A binder at this site on thymidylate kinase from Actinomycetes had to cover chemically mixed ground: small hydrophobic side chains on a strand, charged residues around them, and loops with exposed backbone groups. Covering such polar groups costs them their water, so they generally need new partners. Every structure described here was computed, as was every verdict on whether a replacement strengthened, weakened or maintained binding.

Target sequence: MTPKSSSESTRGLFVSVDGPGGAGKTTIVRHLAQMLVAEGHQVHVTAEPSNSFIGTLAVDLTPTVTGHALACLYAADRYHHVETEVKPLLRTGHLVISDRYVASGLVVQRFDNVDPEFLWQLNKEVERPDLTVILDADPDVIAERLEARGPHNRFQRTPGSSHKEIQFYRHAADKLQHTGFLVVTVDCSSRPPEQSAELIRSELPDRSNECGGNP

Starting minibinder, 65 residues: IKALLDEIFGAADADDDEEERVRDERFFYDMMMQYAENNGQSEERALRFYLRWFFDEDGDYYYYR

Here is the predicted structure of the unmutated complex.
Amino acid sequence: MTPKSSSESTRGLFVSVDGPGGAGKTTIVRHLAQMLVAEGHQVHVTAEPSNSFIGTLAVDLTPTVTGHALACLYAADRYHHVETEVKPLLRTGHLVISDRYVASGLVVQRFDNVDPEFLWQLNKEVERPDLTVILDADPDVIAERLEARGPHNRFQRTPGSSHKEIQFYRHAADKLQHTGFLVVTVDCSSRPPEQSAELIRSELPDRSNECGGNP
Amino acid sequence: IKALLDEIFGAADADDDEEERVRDERFFYDMMMQYAENNGQSEERALRFYLRWFFDEDGDYYYYR
Repeated sequence: MTPKSSSESTRGLFVSVDGPGGAGKTTIVRHLAQMLVAEGHQVHVTAEPSNSFIGTLAVDLTPTVTGHALACLYAADRYHHVETEVKPLLRTGHLVISDRYVASGLVVQRFDNVDPEFLWQLNKEVERPDLTVILDADPDVIAERLEARGPHNRFQRTPGSSHKEIQFYRHAADKLQHTGFLVVTVDCSSRPPEQSAELIRSELPDRSNECGGNP
Repeated sequence: IKALLDEIFGAADADDDEEERVRDERFFYDMMMQYAENNGQSEERALRFYLRWFFDEDGDYYYYR
């Protein structure tokens, strides 16, 4: 029997961060995690596709598998990732940040011409984060950032892909918002990544400070 | 894979901004590798996962170098 453990503390928080390539998503996730660690949170950063065998397979097959098959594989990884990694950590009081989650599931395979309603039906039963962050930007700003760095993946090599990707994330944000997700859209065109992380931090539920009135 | 880790962490003699970045990346590396160890996951698979996240095609770090 462990007399002094705080392991029975409250359930953690689940935050997802999604957005178009070139928005600085991974940098924003890093800043957010470090801020929360500095505040005393037990922070876990994860990503999708996950480190599971399903996620590893999805990554390996992305160059050669397209369409509905790949969408199903990413969705399978998402449901498995939540059950095997995210939920157990939440039960131990972690603040879990997922670098990509359901919003990416509604966006990425649209570049493979998969019907957005199919993508929604495939993903609609996922665990709802406590905060769903979707990064937004001016398509011209994003396109300039990506062009300076060169093409990144097969989805980004299509002309006009930044405009399409941003439109798809805006559509995904609307869909998630209207189906009961707590969505925050963050404009990354006019902000450095540190300020974007500060904005996201300010939108987190107060559960992260549940000791209440503790200065 | 190990050669990539040496490039990420072994190049830490840059200016102050680069030193801070390397400390931040070691923090996330340690977090992800410890999680994998605690859960009986393959060290090699965990390392590939970290590197994929670190070199994310949508991330800023990989293409600024």

In the starting model, the binder's second helix lay against the target's Arg30 helix and Val45 strand. Its third helix reached target Asn51 and Asp99, and the loop after it approached target Gly21 and Arg149. Each variant was made from the baseline, meaning the best design up to that point.

Following p.Glu57Asp, the binder was predicted to bind about as strongly as before. Glu57, in the binder's terminal loop, had no lasting partner, whereas the shorter aspartate formed a salt bridge with target Arg149. Binder Asp58 also gained a hydrogen bond to the backbone of target Ala23. These polar contacts may have only repaid the cost of shedding water, and the baseline stayed.

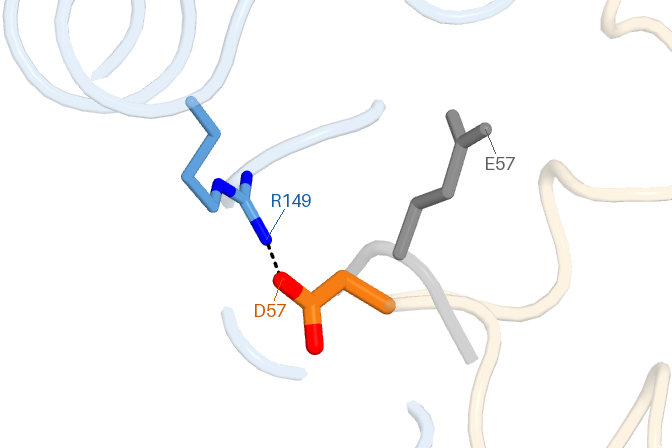
The p.Glu57Asp site with the old binder laid onto the new pose, showing the old side chain in gray, the new in orange and target Arg149 in blue. The close-ups each come from a single predicted structure, whose polar contacts are dashed; the text goes by what most predictions agree on, which may be fewer bonds.

Relative to the baseline, p.Trp53Ser gave a roughly equivalent binder in the predictions. Trp53, on the binder's third helix, had rested against target Thr26, Arg30, Val45 and Asp99 and hydrogen-bonded to Asp99. Serine only grazed the target, and the pose shifted, bringing binder Phe27 onto target Arg30 and Ala33 while other packing was lost. The rearrangement may have compensated for the missing ring. Tryptophan was retained.

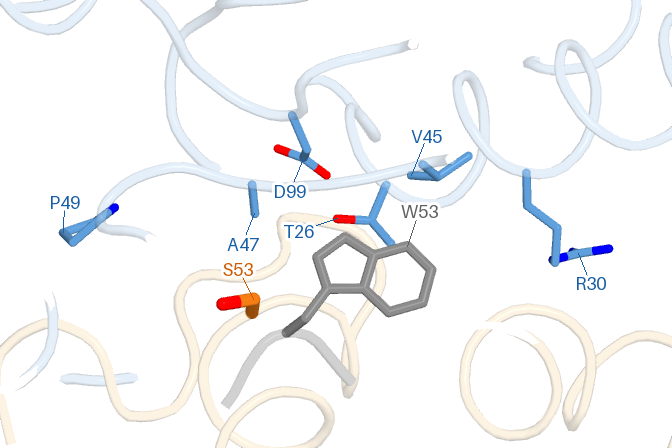
The p.Trp53Ser site with target Thr26, Arg30, Val45, Ala47, Pro49 and Asp99.

Honestly, the p.Phe28Glu variant looked like a large step backward in predicted binding, and it was dropped. Phe28, on the binder's second helix, had covered target Arg30, Ala33, Gln34 and Val45. With glutamate, the binder could not be placed reliably, so there were no new contacts to interpret. A carboxylate was probably a poor substitute for a ring lying on largely nonpolar atoms.

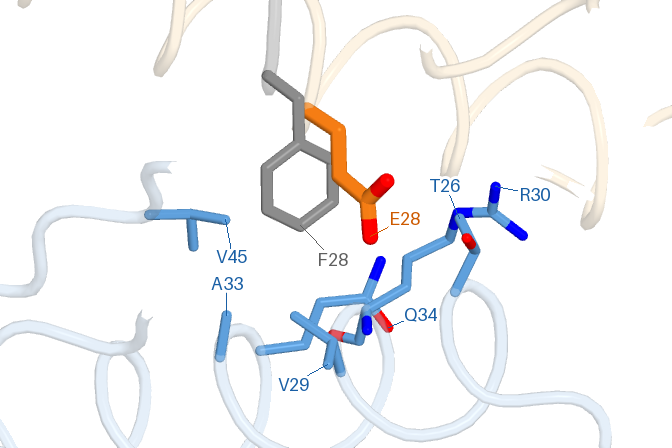
The p.Phe28Glu site with target residues including Arg30, Ala33, Gln34 and Val45.

Following p.Arg52Val, the binder was expected to bind more weakly, so arginine stayed. From the binder's third helix, Arg52 had hydrogen-bonded to the backbone of target Pro49 and leaned on target Val59. Valine, short and without a side-chain donor, kept neither contact. That loss apparently outweighed the contacts gained by binder Phe54 and Asp58.

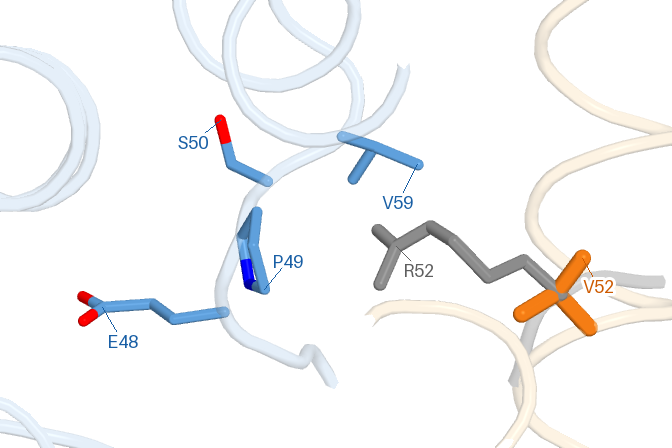
The p.Arg52Val site with target Glu48, Pro49, Ser50 and Val59.

Compared with the baseline, p.Asp56Gly left modelled binding about level and was not kept. Asp56, in the binder's terminal loop, had only brushed target Thr26, and glycine found no regular partner. As the pose moved, binder Phe54 settled on target Arg30, while binder Phe27 and Asp58 left target Val37 and Gly21, respectively. The aspartate seemed to contribute little.

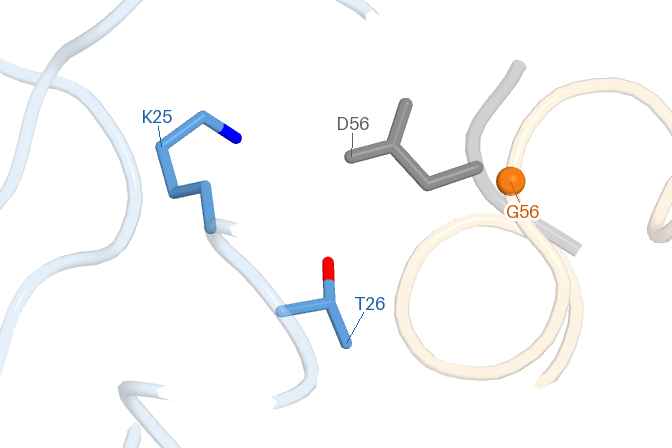
The p.Asp56Gly site with target Lys25 and Thr26.

The p.Phe54Tyr variant looked like an improvement in predicted binding and became the baseline. At this position on the binder's third helix, both rings made only glancing contact with target Arg30. Tyrosine's hydroxyl could suit the neighbourhood of an arginine, but the contacts in this comparison did not explain the gain.

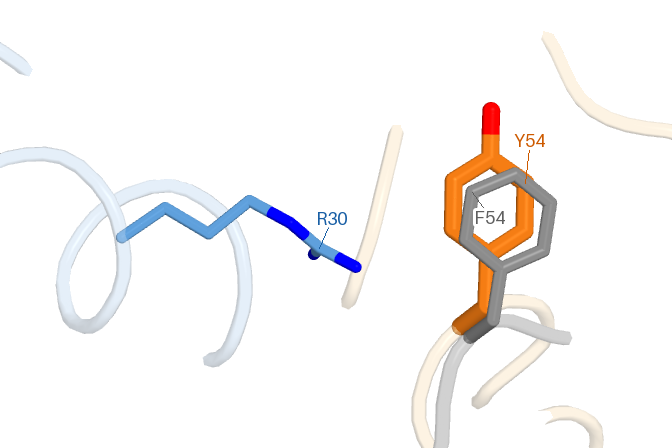
The p.Phe54Tyr site with target Arg30.

Following p.Asp13Tyr, the binder was predicted to bind more strongly, and the replacement joined the baseline. Neither residue, on the binder's first helix, held a contact with the target, but the pose changed. Binder Asp24 took over from binder Glu25 as the salt-bridge partner of target Arg30, and binder Phe27 moved from target Val37 to Arg30. The benefit was presumably indirect, perhaps arising from how the helices sat together.

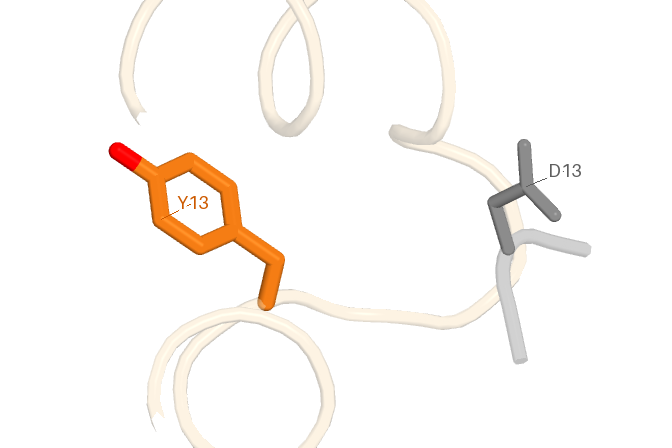
The p.Asp13Tyr site with the old binder laid onto the new pose and no target residue near enough to draw.

Relative to the new baseline, p.Asn39Thr made a comparable binder by computation and was set aside. Asn39, on the binder's second helix, had both touched and hydrogen-bonded to target Glu85. Threonine kept the packing without the bond, suggesting that this hydrogen bond added little.

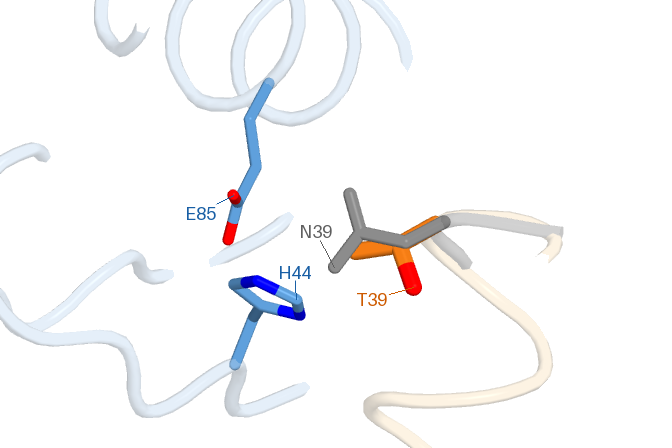
The p.Asn39Thr site with target His44 and Glu85.

Frankly, p.Tyr64Gln looked like a wash for predicted affinity, and tyrosine remained. Near the binder's C terminus, Tyr64 had lain against target Asn153, whereas glutamine merely skimmed target Pro63. Packing so close to a chain end may have been too mobile to matter much.

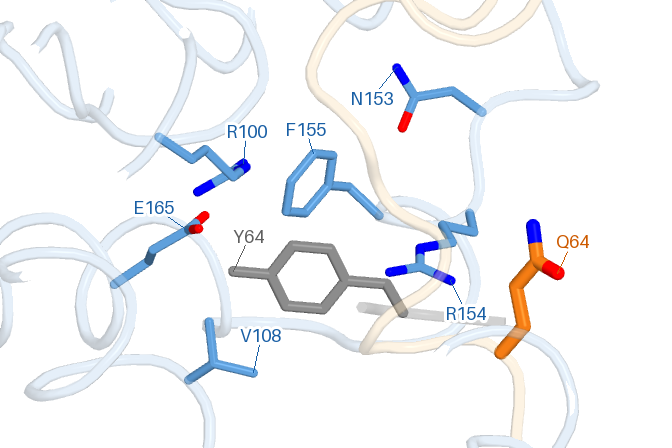
The p.Tyr64Gln site with target residues including Asn153, Arg154 and Phe155.

Following p.Asp16Ala, computed binding was stronger, and the alanine was carried forward. This binder loop position had no persistent contact with the target before or after, so direct contacts offered no explanation. Removing a charge from a very acidic stretch may have eased repulsion within the binder.

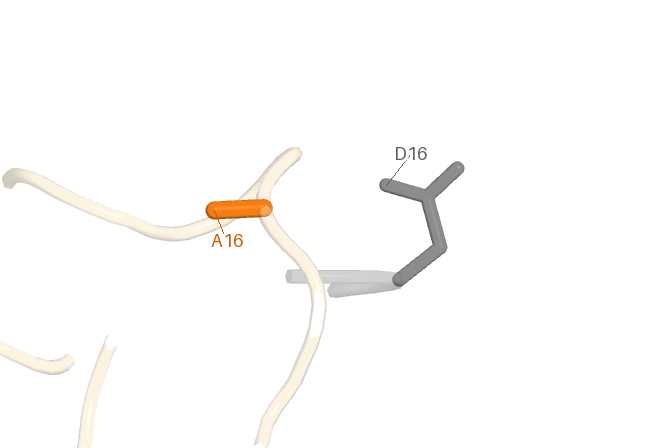
The p.Asp16Ala site with the old binder laid onto the new pose and no target residue within drawing range.

Against this updated baseline, p.Glu57Asp again gave about the same predicted affinity and was not adopted. This time binder Glu57 already had a salt bridge with target Arg149, and the shorter aspartate scarcely reached that residue. The same replacement had thus made the bridge in one setting and broken it in another with little effect, implying that the pairing was worth little.

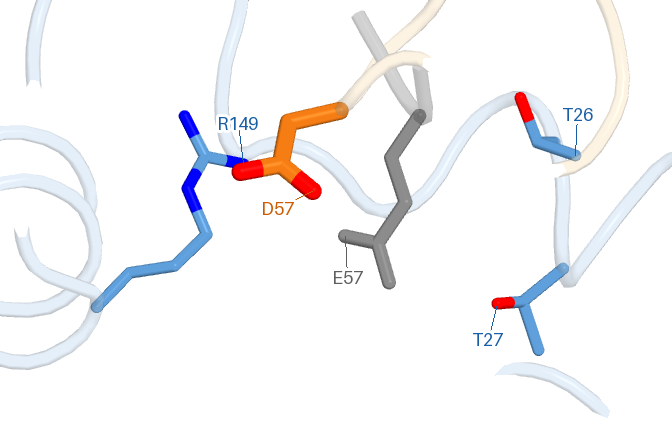
The p.Glu57Asp site with target Thr26, Thr27 and Arg149.

The p.Asp24Ser variant looked like a step backward in modelled binding and was discarded. Asp24, on the binder's second helix, had lain against target Arg30 in a salt bridge and hydrogen-bonded to target Gln34. Neutral serine kept just a faint contact with Arg30. New backbone hydrogen bonds from the binder's terminal loop to target Thr26 and Arg100 apparently could not make up for the carboxylate.

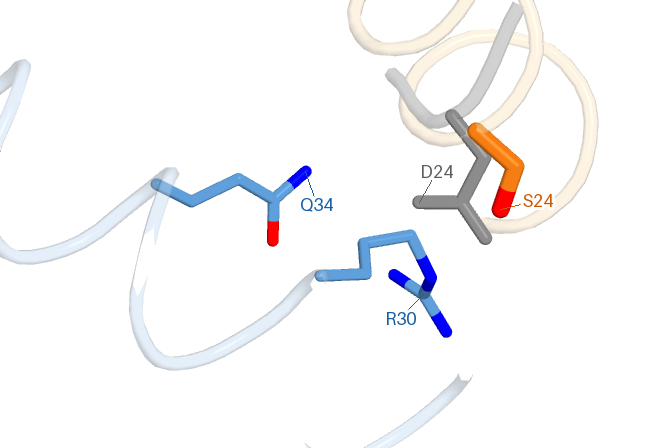
The p.Asp24Ser site with target Arg30 and Gln34.

Following p.Arg45Tyr, the binder was predicted to bind more weakly, and the baseline stood. Arg45, on the binder's third helix, had hydrogen-bonded to the backbone of target Asn51. Tyrosine did so too, packed against Asn51 and bonded to it through its own backbone, so the contacts did not account for the decline. Arginine's charge may have been useful in this acidic binder.

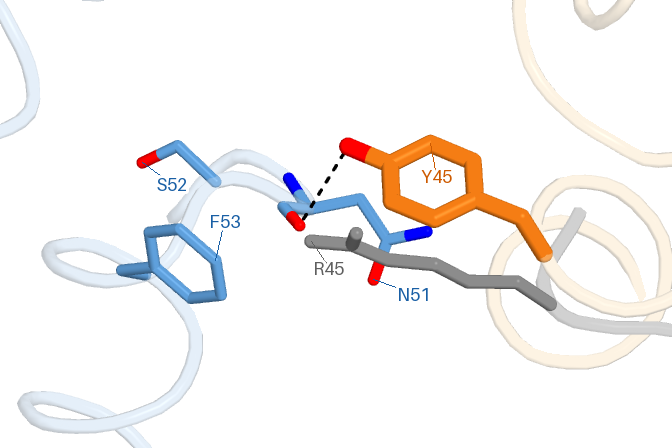
The p.Arg45Tyr site with target Asn51, Ser52 and Phe53.

Relative to the baseline, p.Glu7Arg yielded an essentially equivalent binder in the calculations and was left out. Neither side chain engaged the target from this spot on the binder's first helix, which probably explained why charge reversal was tolerated. Elsewhere, binder Tyr35 gained packing with target Glu85, and binder Asp24 lost its hydrogen bond to target Gln34.

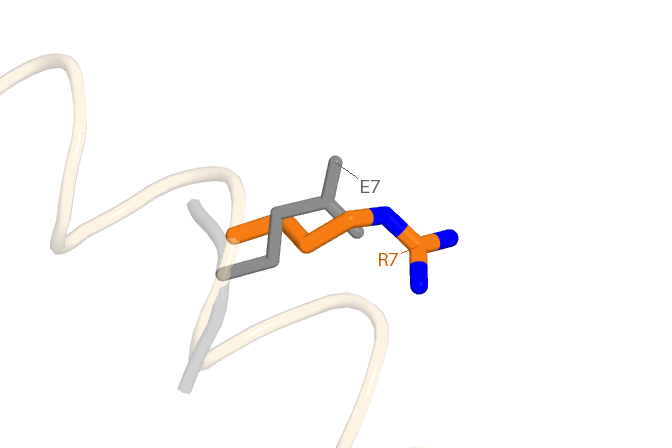
The p.Glu7Arg site, with no target residue close enough to show.

Honestly, p.Glu57Tyr looked like neither a gain nor a loss in expected binding, so glutamate stayed. The binder's salt bridge to target Arg149 disappeared, and the tyrosine found no stable place on the target. The pose also shifted, and binder Asp58 came off target Gly21. Once more, the bridge appeared dispensable.

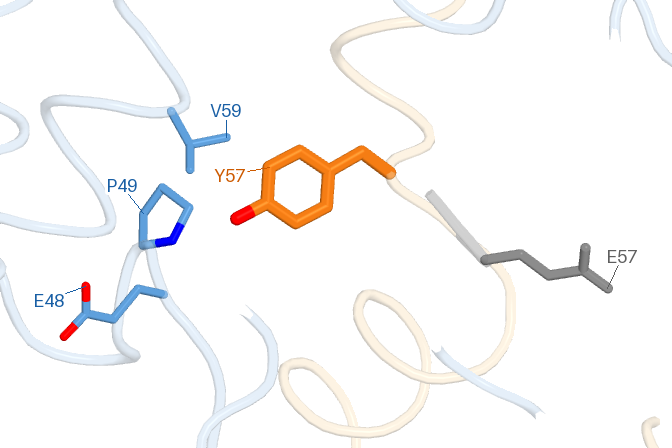
The p.Glu57Tyr site with target Glu48, Pro49 and Val59, and the old binder laid onto the new pose.

Following p.Tyr62Ile, predicted binding was weaker, and the replacement was rejected. Tyr62, in the binder's terminal loop, had rested on target Pro49 and Val59, while isoleucine only brushed target Ala47. Aromatic rings often fit well against proline, and the shorter, branched side chain probably lacked the reach and flat face for this patch.

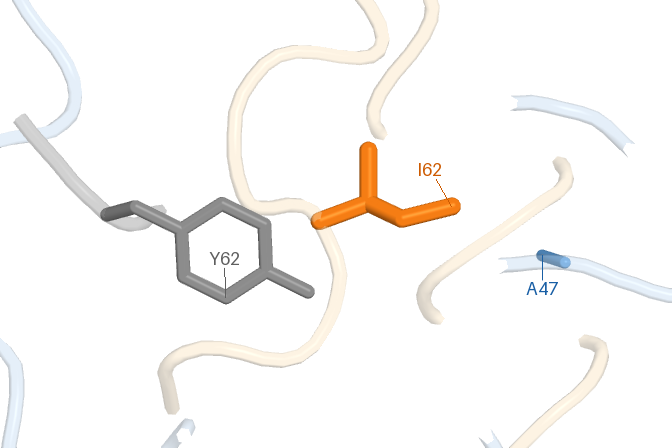
The p.Tyr62Ile site with target Ala47, and the old binder laid onto the new pose.

The best design overall was p.Asp13Tyr/p.Asp16Ala/p.Phe54Tyr, which had a confidently modelled interface and far better predicted binding than the start.

Final sequence: IKALLDEIFGAAYADADEEERVRDERFFYDMMMQYAENNGQSEERALRFYLRWYFDEDGDYYYYR

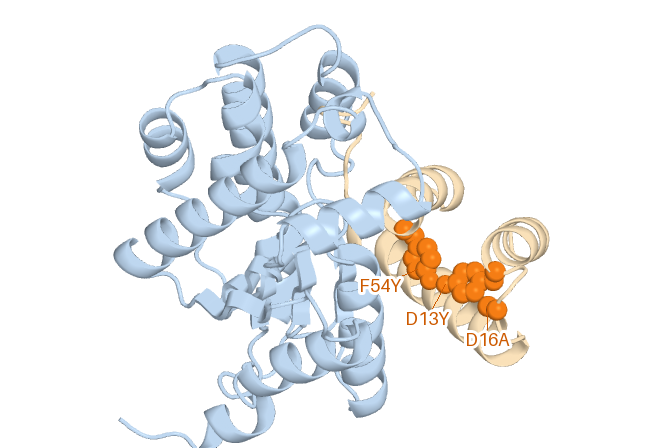
The whole final complex, with the target in pale blue, the binder in pale orange and side chains that differ from the start as orange spheres.

Taken together, the predictions favored a binder that met target Arg30 with a carboxylate at binder position 24 and a tyrosine at 54, which hydrogen-bonded to that arginine in the final model. Along the target's Pro49 to Val59 stretch, they favored arginines at binder positions 45 and 52 and a tyrosine at 62. Away from the interface, they preferred binder Tyr13 and Ala16 to aspartates. Binder positions 7, 39, 53, 56, 57 and 64 tolerated the replacements tried, even where the original residue looked well connected.

The changes to avoid, on these predictions, were shortening binder Asp24, Arg52 or Tyr62 and trading binder Arg45 for tyrosine. Above all, they favored phenylalanine over an acid at binder position 28, although that ring was no longer among the main contacts in the final model.